# Shaping a minibinder for an IraD/Gp25-like domain

The target was an IraD/Gp25-like domain-containing protein from Gammaproteobacteria, possibly one domain of a longer chain. Its binding site spanned a helical surface rich in charged side chains and a neighbouring set of strands.

The target sequence: MKYAIRLDGEGRCQTLKEDVLQSLKVLLHTPKGTRIYDPEYGCDAMSYVDRPQWEMSKLMVDITRQVKKYEPRIEMSQIFVVASEMALGQFSIRATFTLLETGEQFREISLL

The starting binder, a helical miniprotein of 76 residues: GEEEEEALYLASQMDPAALEEGLRFLEERAAGDDDDDDDDDDRYTREEVALMRSNYRQNARFFRELLRRRRRRRRQ

Structure prediction before any mutation:
Amino acid sequence: MKYAIRLDGEGRCQTLKEDVLQSLKVLLHTPKGTRIYDPEYGCDAMSYVDRPQWEMSKLMVDITRQVKKYEPRIEMSQIFVVASEMALGQFSIRATFTLLETGEQFREISLL
Amino acid sequence: GEEEEEALYLASQMDPAALEEGLRFLEERAAGDDDDDDDDDDRYTREEVALMRSNYRQNARFFRELLRRRRRRRRQ
Repeated sequence: MKYAIRLDGEGRCQTLKEDVLQSLKVLLHTPKGTRIYDPEYGCDAMSYVDRPQWEMSKLMVDITRQVKKYEPRIEMSQIFVVASEMALGQFSIRATFTLLETGEQFREISLL
Repeated sequence: GEEEEEALYLASQMDPAALEEGLRFLEERAAGDDDDDDDDDDRYTREEVALMRSNYRQNARFFRELLRRRRRRRRQ
């Protein structure tokens, strides 16, 4: 079973978890409309950069929708968004993922 | 946990007036006052709206705790 080539250029992903996490990062960092043959692929998370933390519930739902569509190897749950201050321009998404093939659960802190 | 501590630290950089405004927004959305007039009804399913409301409730609890901690610090 072969996994994707690592984004850092250091060979291929070695585990299902690593491959899935990289797939999610690519999905969430790609603006919609970037793939000509699948313009729905991606996420418009950058449109939320300047929004207050209390508006992040819509981003959470948008991410859940895109992950369901484009990363079928996992189920995403228990999303917690930590908004940054406007001066820092950052936020973190913490979520629990279940690998459907193995049942393993894990948390990721910084998808974006 | 470490995750909660990091979230509290990052949120502690927020202006207290912004936290109060955010709490009012979160409580209003959690109570469902917007369901009758929500501009986004066409975009989201009922399940997705329920997820939003659950998240609004969770964030409201979080903002309440932040404000409670800042009021204790002012008493020092």

Nothing here was measured: the structures were predicted, and every effect on binding was a computed judgement of the modelled interface. A script chose the mutations, and each candidate was built from the best design so far, the incumbent, and compared with it.

## Around the target's Ser57 and Trp54

The first candidate, A18T/N55I/Q58R, scored below the starting design. The binder's Asn55, on helix 4, had hydrogen-bonded to the target's Ser57 and rested against Met60. Its Ala18 had only grazed the target's Trp54, and its Gln58 had done the same at Ile79 and Phe80. The mutant could not be placed reliably, leaving no new contacts to interpret.

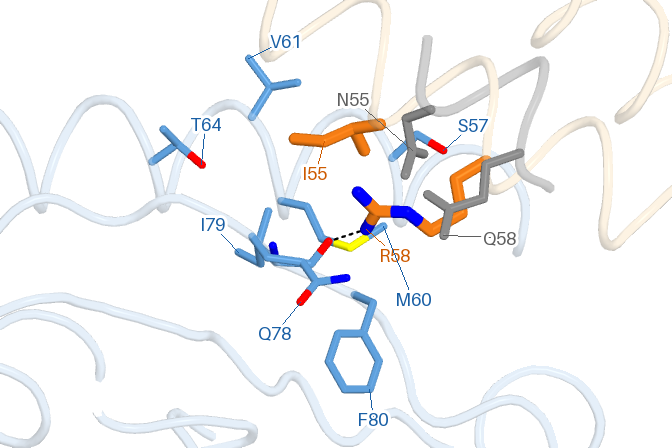
N55I and Q58R near the target's Ser57, Met60, Ile79 and Phe80, with old side chains in gray, new ones in orange and target residues in blue. Throughout, dashed lines are the polar contacts of just the one model drawn; some don't hold up in repeat predictions, and the text doesn't count them.

N55I alone also scored below the start, again without a trustworthy pose. An isoleucine side chain cannot hydrogen-bond to the target's Ser57, and this early interface may have depended on that bond.

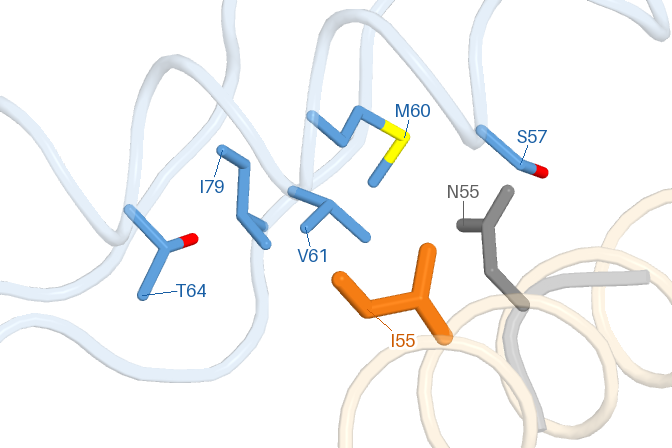
N55I beside the target's Ser57, Met60 and Val61.

A18T by itself came out about level. The larger threonine on binder helix 2 made fuller contact with the target's Trp54, but to no evident benefit, and it was not kept.

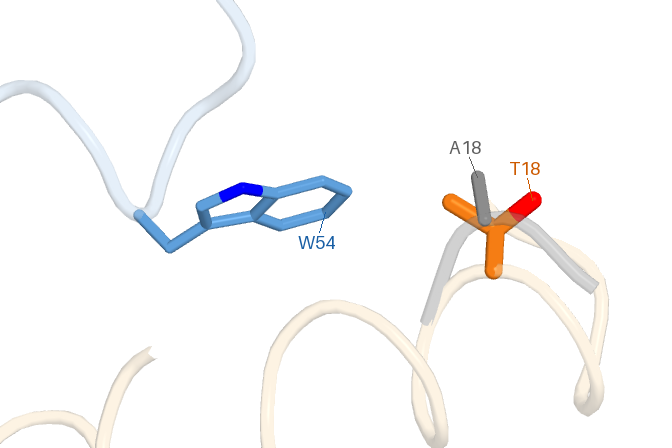
A18T next to the target's Trp54.

L26Y/D41L/Q58R fell below the start. The binder's Leu26 had leaned on the target's Trp54, while its Asp41, on helix 3, had no consistent partner. With no dependable model of the new complex, the loss could not be traced to any one mutation.

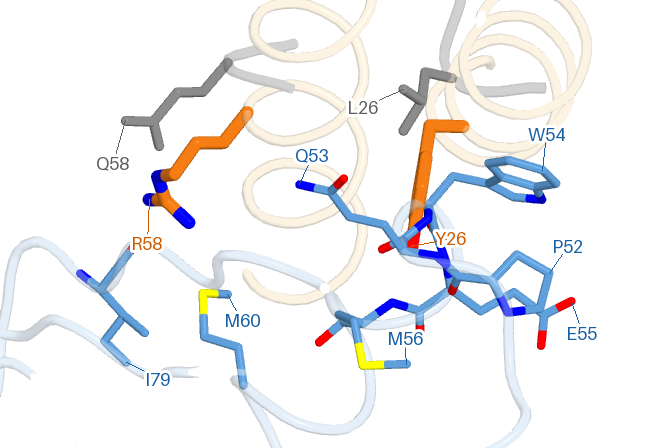
L26Y and Q58R laid onto the earlier design's pose, near the target's Gln53, Trp54 and Ile79.

F25M/L26K/E48D likewise scored below the start, and its pose was uncertain. It replaced the binder's Phe25 and Leu26, both hydrophobic neighbours of the target's Trp54, and shortened Glu48, which had lain against the target's Val61 and formed a salt bridge with Arg65. Aspartate keeps the charge but has less reach, so either patch could have suffered.

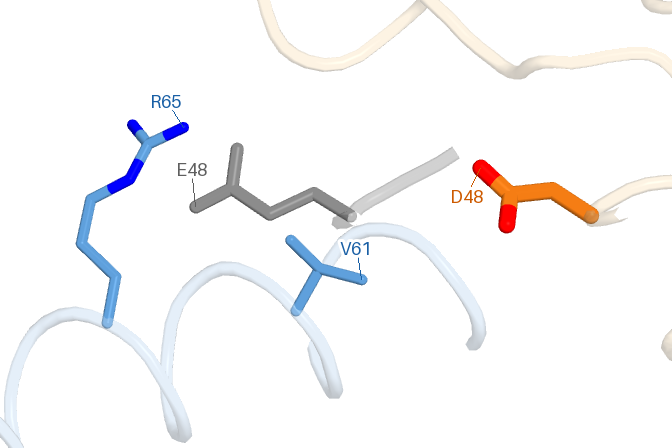
E48D laid onto the earlier design's pose, by the target's Val61 and Arg65.

## Helices 1 and 4 and the surface around Phe80

A7F/M52L/Q58R scored far above the start and became the incumbent. On binder helix 1, Ala7 had scarcely reached the target's Val82, whereas Phe7 lay against Gln53 and Phe80. The binder's Arg58 now pressed on that same Phe80, and Leu52 preserved methionine's contacts with the target's Ser57, Lys58 and Val61. The binder's Glu3 and Glu6 also gained contact with the target's Phe80 and Val82, respectively. Covering the aromatic ring from both helices plausibly helped, though no single mutation could be credited.

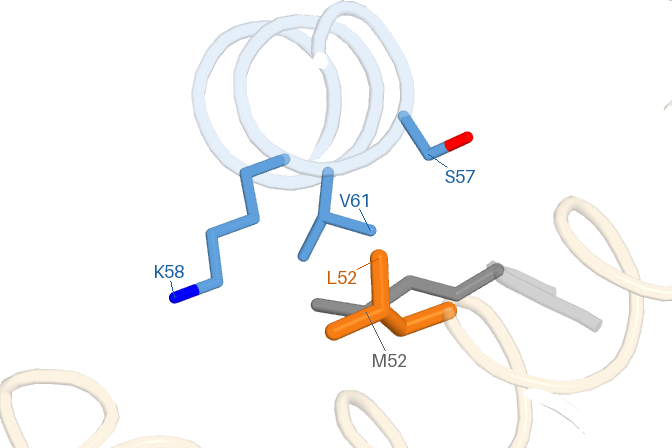
M52L among the target's Ser57, Lys58 and Val61.

On this new background, E48M scored far below the incumbent. Methionine could in principle cover the target's Val61, but it has no charge to pair with Arg65. No reliable pose emerged, which suggested that the salt bridge helped hold binder helix 4 in place.

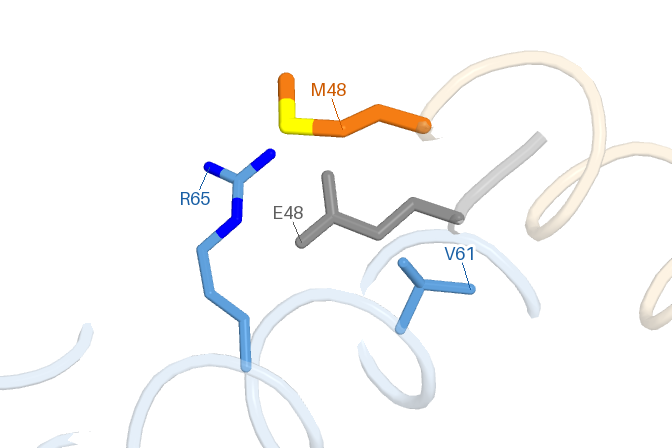
E48M laid onto the earlier design's pose, facing the target's Val61 and Arg65.

E3L/E21R/N59E came in above the incumbent, and all three mutations were carried forward. The binder's Leu3 gave up glutamate's salt bridge to the target's Arg107 and nestled against Phe80 and Arg94, a sensible setting for leucine given the aromatic ring and arginine's hydrocarbon stem. Position 59 exchanged a hydrogen bond to the target's Ser57 for one to Gln53 and also touched Phe80, as did the binder's Phe62. Its Arg21 lacked the contact Glu21 had made with the target's Trp54. Fuller burial of Phe80 may have outweighed the losses.

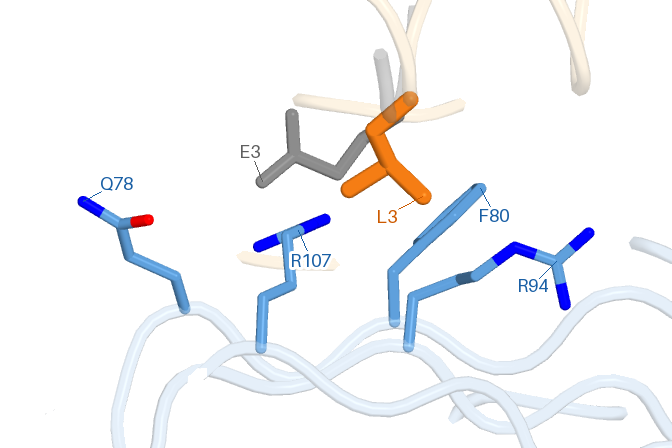
E3L near the target's Phe80, Arg94 and Arg107.

N55V/R58L dropped far below the incumbent. The binder's Asn55 had hydrogen-bonded to the target's Ser57 and touched Met60, but valine merely brushed Ser57. Its Arg58 had lain on the target's Phe80 and hydrogen-bonded to the backbone of Ile79, while leucine found no lasting partner. Nearby, the binder's Leu51 came away from the target's Met60 and Thr64. The hydrophobic pair apparently loosened helix 4.

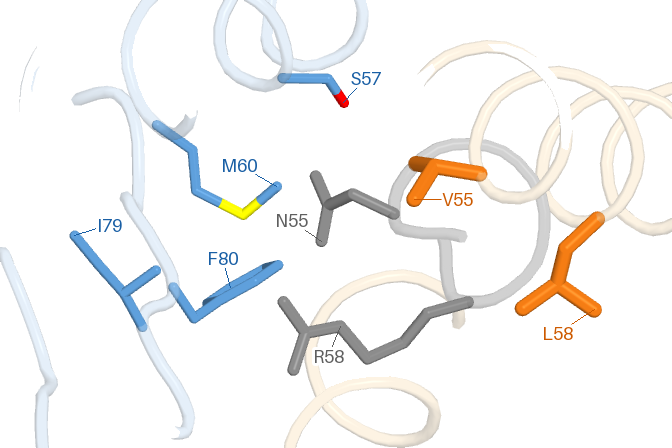
N55V and R58L opposite the target's Ser57, Met60, Ile79 and Phe80.

E6R/L26M/L52F also scored far below the incumbent, with no credible pose. The binder's Glu6 had formed a salt bridge with the target's Arg94, which an arginine would be expected to repel. Phenylalanine may have been too bulky where Leu52 met the target's Ser57, Lys58 and Val61, and methionine altered a contact with Trp54. These possibilities could not be separated.

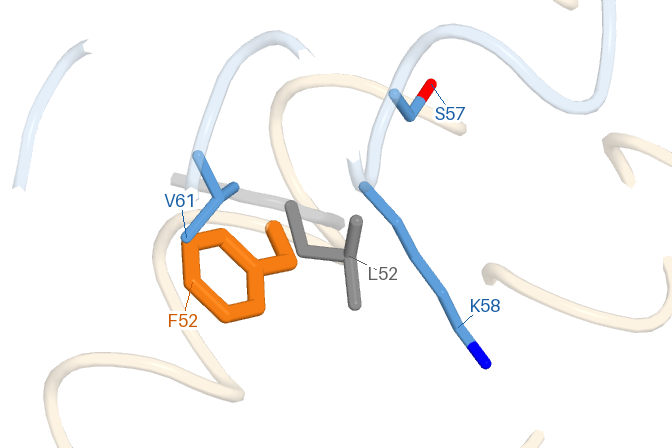
L52F laid onto the earlier design's pose, against the target's Ser57, Lys58 and Val61.

## The Trp54 patch and the binder's loops

L26Y, tried alone, scored above the incumbent and replaced it. Like leucine, the tyrosine rested on the target's Trp54, but its ring may have suited the flat indole better. Contacts shifted elsewhere too: the binder's Leu3 reached the target's Ala95 and Arg107, and its Glu4 reached Phe80, while its Met14 left Trp54 and its Glu59 lost some packing. The same mutation had been part of a losing trio on the starting design, so its companions or its background evidently mattered.

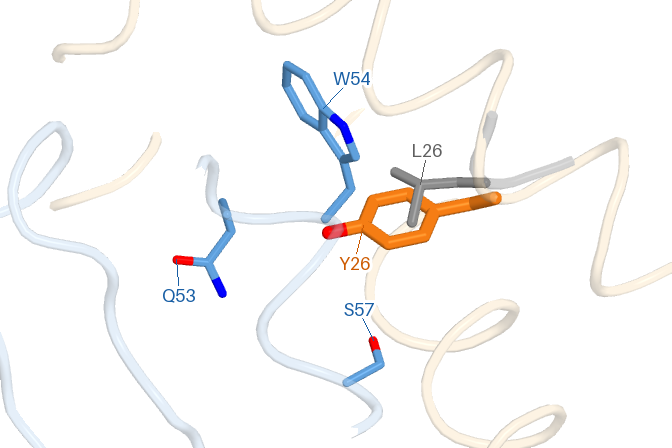
L26Y beside the target's Gln53, Trp54 and Ser57.

A18T/D35G/N55I roughly tied with the incumbent and was not adopted. The binder's Thr18 again touched the target's Trp54, and loop position 35 made no regular contact before or after. Ile55 lost the hydrogen bond to the target's Ser57 but fitted against Ser57 and Met60. That bond therefore seemed dispensable here, perhaps because the rest of the interface had developed, although the accompanying mutations could have compensated.

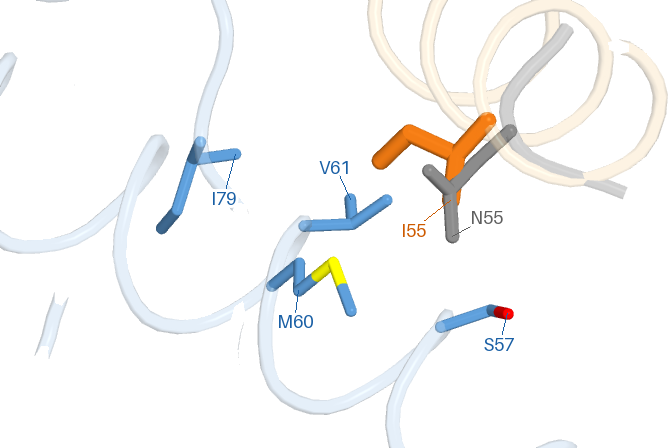
N55I with the target's Ser57, Met60 and Val61.

M14W scored below the incumbent. The binder's Met14, in the loop after helix 1, had touched the target's Met86, whereas tryptophan lay against Gln53 and Val82. The binder's Phe7 also left Met86, and its Leu3 and Glu4 lost the target's Ala95 and Phe80, respectively. The big ring probably nudged helix 1 out of position.

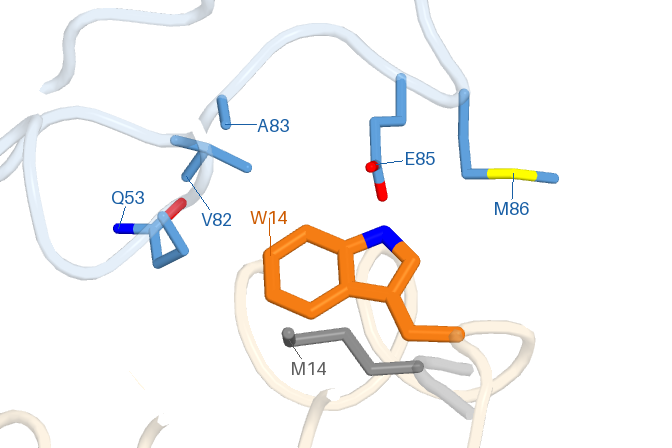
M14W near the target's Gln53, Val82 and Met86.

## Helix 4 and the edges of the interface

E2M/R58Q/F62L ended up below the incumbent. Met2 could not keep the binder's salt bridge to the target's Arg107. Gln58 and Leu62 both still touched the target's Phe80, but the glutamine did not reproduce arginine's hydrogen bond to the Ile79 backbone. The binder's Phe7 and Leu10 also slipped off the target's Met86. Any of these losses might have contributed.

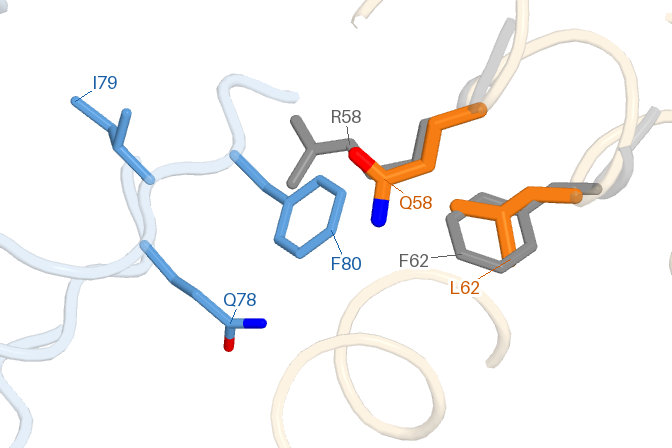
R58Q and F62L by the target's Gln78, Ile79 and Phe80.

D41L/E59M scored above the incumbent and took its place. The binder's Met59 traded glutamate's hydrogen bond with the target's Gln53 for contact with Phe80, a good match for a flexible nonpolar chain. Leu41 had no stable partner where aspartate had skimmed the target's Lys58, yet the binder's Asp38 and Arg43 gained salt bridges to the target's Lys58 and Asp62, respectively. Either mutation could have driven the gain. It came despite the binder's Arg58 losing its hydrogen bond to the target's backbone, so that bond appeared not to be essential.

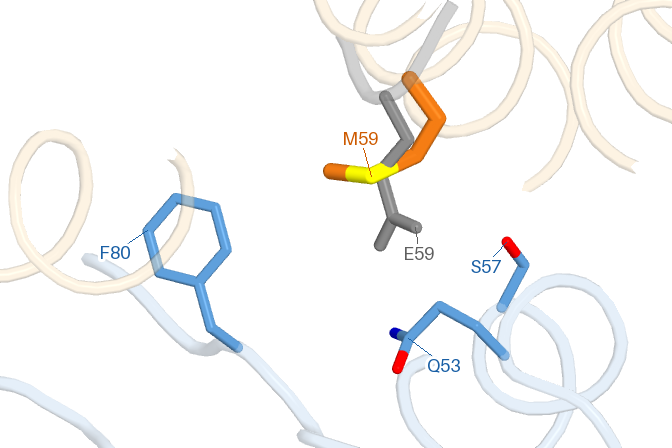
E59M near the target's Gln53, Ser57 and Phe80.

D15S scored about even with the incumbent and was left out. Neither side chain at this binder loop position engaged the target consistently, and the disappearance of the salt bridge between the binder's Asp38 and the target's Lys58 made no clear difference.

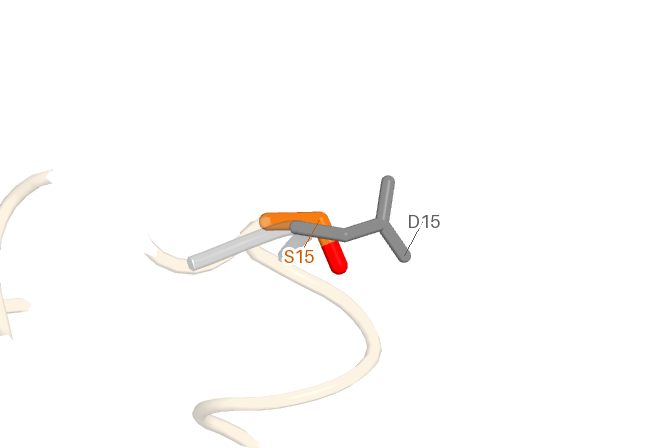
D15S, with no target residue close enough to be drawn.

## What this target wants

The best design carried E3L/A7F/E21R/L26Y/D41L/M52L/Q58R/N59M. It scored far above the start, with a confidently predicted interface.

Its sequence: GELEEEFLYLASQMDPAALERGLRFYEERAAGDDDDDDDDLDRYTREEVALLRSNYRRMARFFRELLRRRRRRRRQ

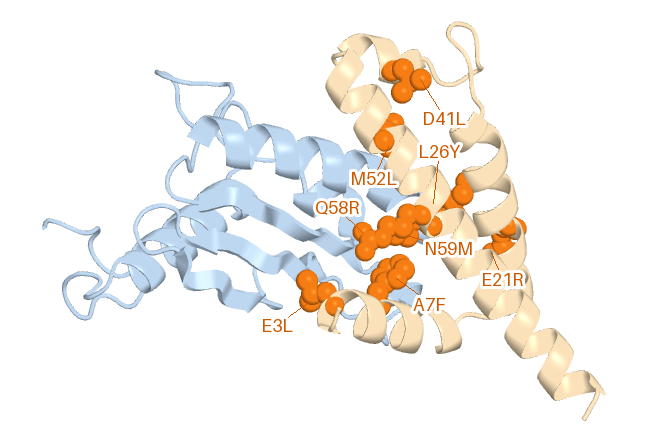
The whole final complex, with the target in pale blue, the binder in pale orange and side chains that differ from the start as orange spheres.

The predictions favored surrounding the target's Phe80 with nonpolar or long side chains: the binder's Leu3, Phe7, Arg58 and Met59, though each arrived alongside other mutations. At the target's Trp54 they favored aromatic rings, the binder's Phe25 and especially Tyr26, the only mutation to win on its own. Along the target's helix, medium-sized Leu51 and Leu52 on the binder covered Val61 and its neighbours. Asparagine was the safest choice at binder position 55, although isoleucine was tolerated in one setting.

Around these patches, the predictions favored acids facing the target's basic residues. The binder's Glu48, paired with Arg65, had the clearest support. Its Glu2 and Glu6 met the target's Arg107 and Arg94, and its Asp38 and Asp40 met Lys58.

The changes to avoid were removing the charge at binder position 48 and putting tryptophan at 14. With less certainty, since they were tested only in combinations, the predictions also argued against a positive charge at 6 or 26, a bulky ring at 52 and a shorter side chain at 58.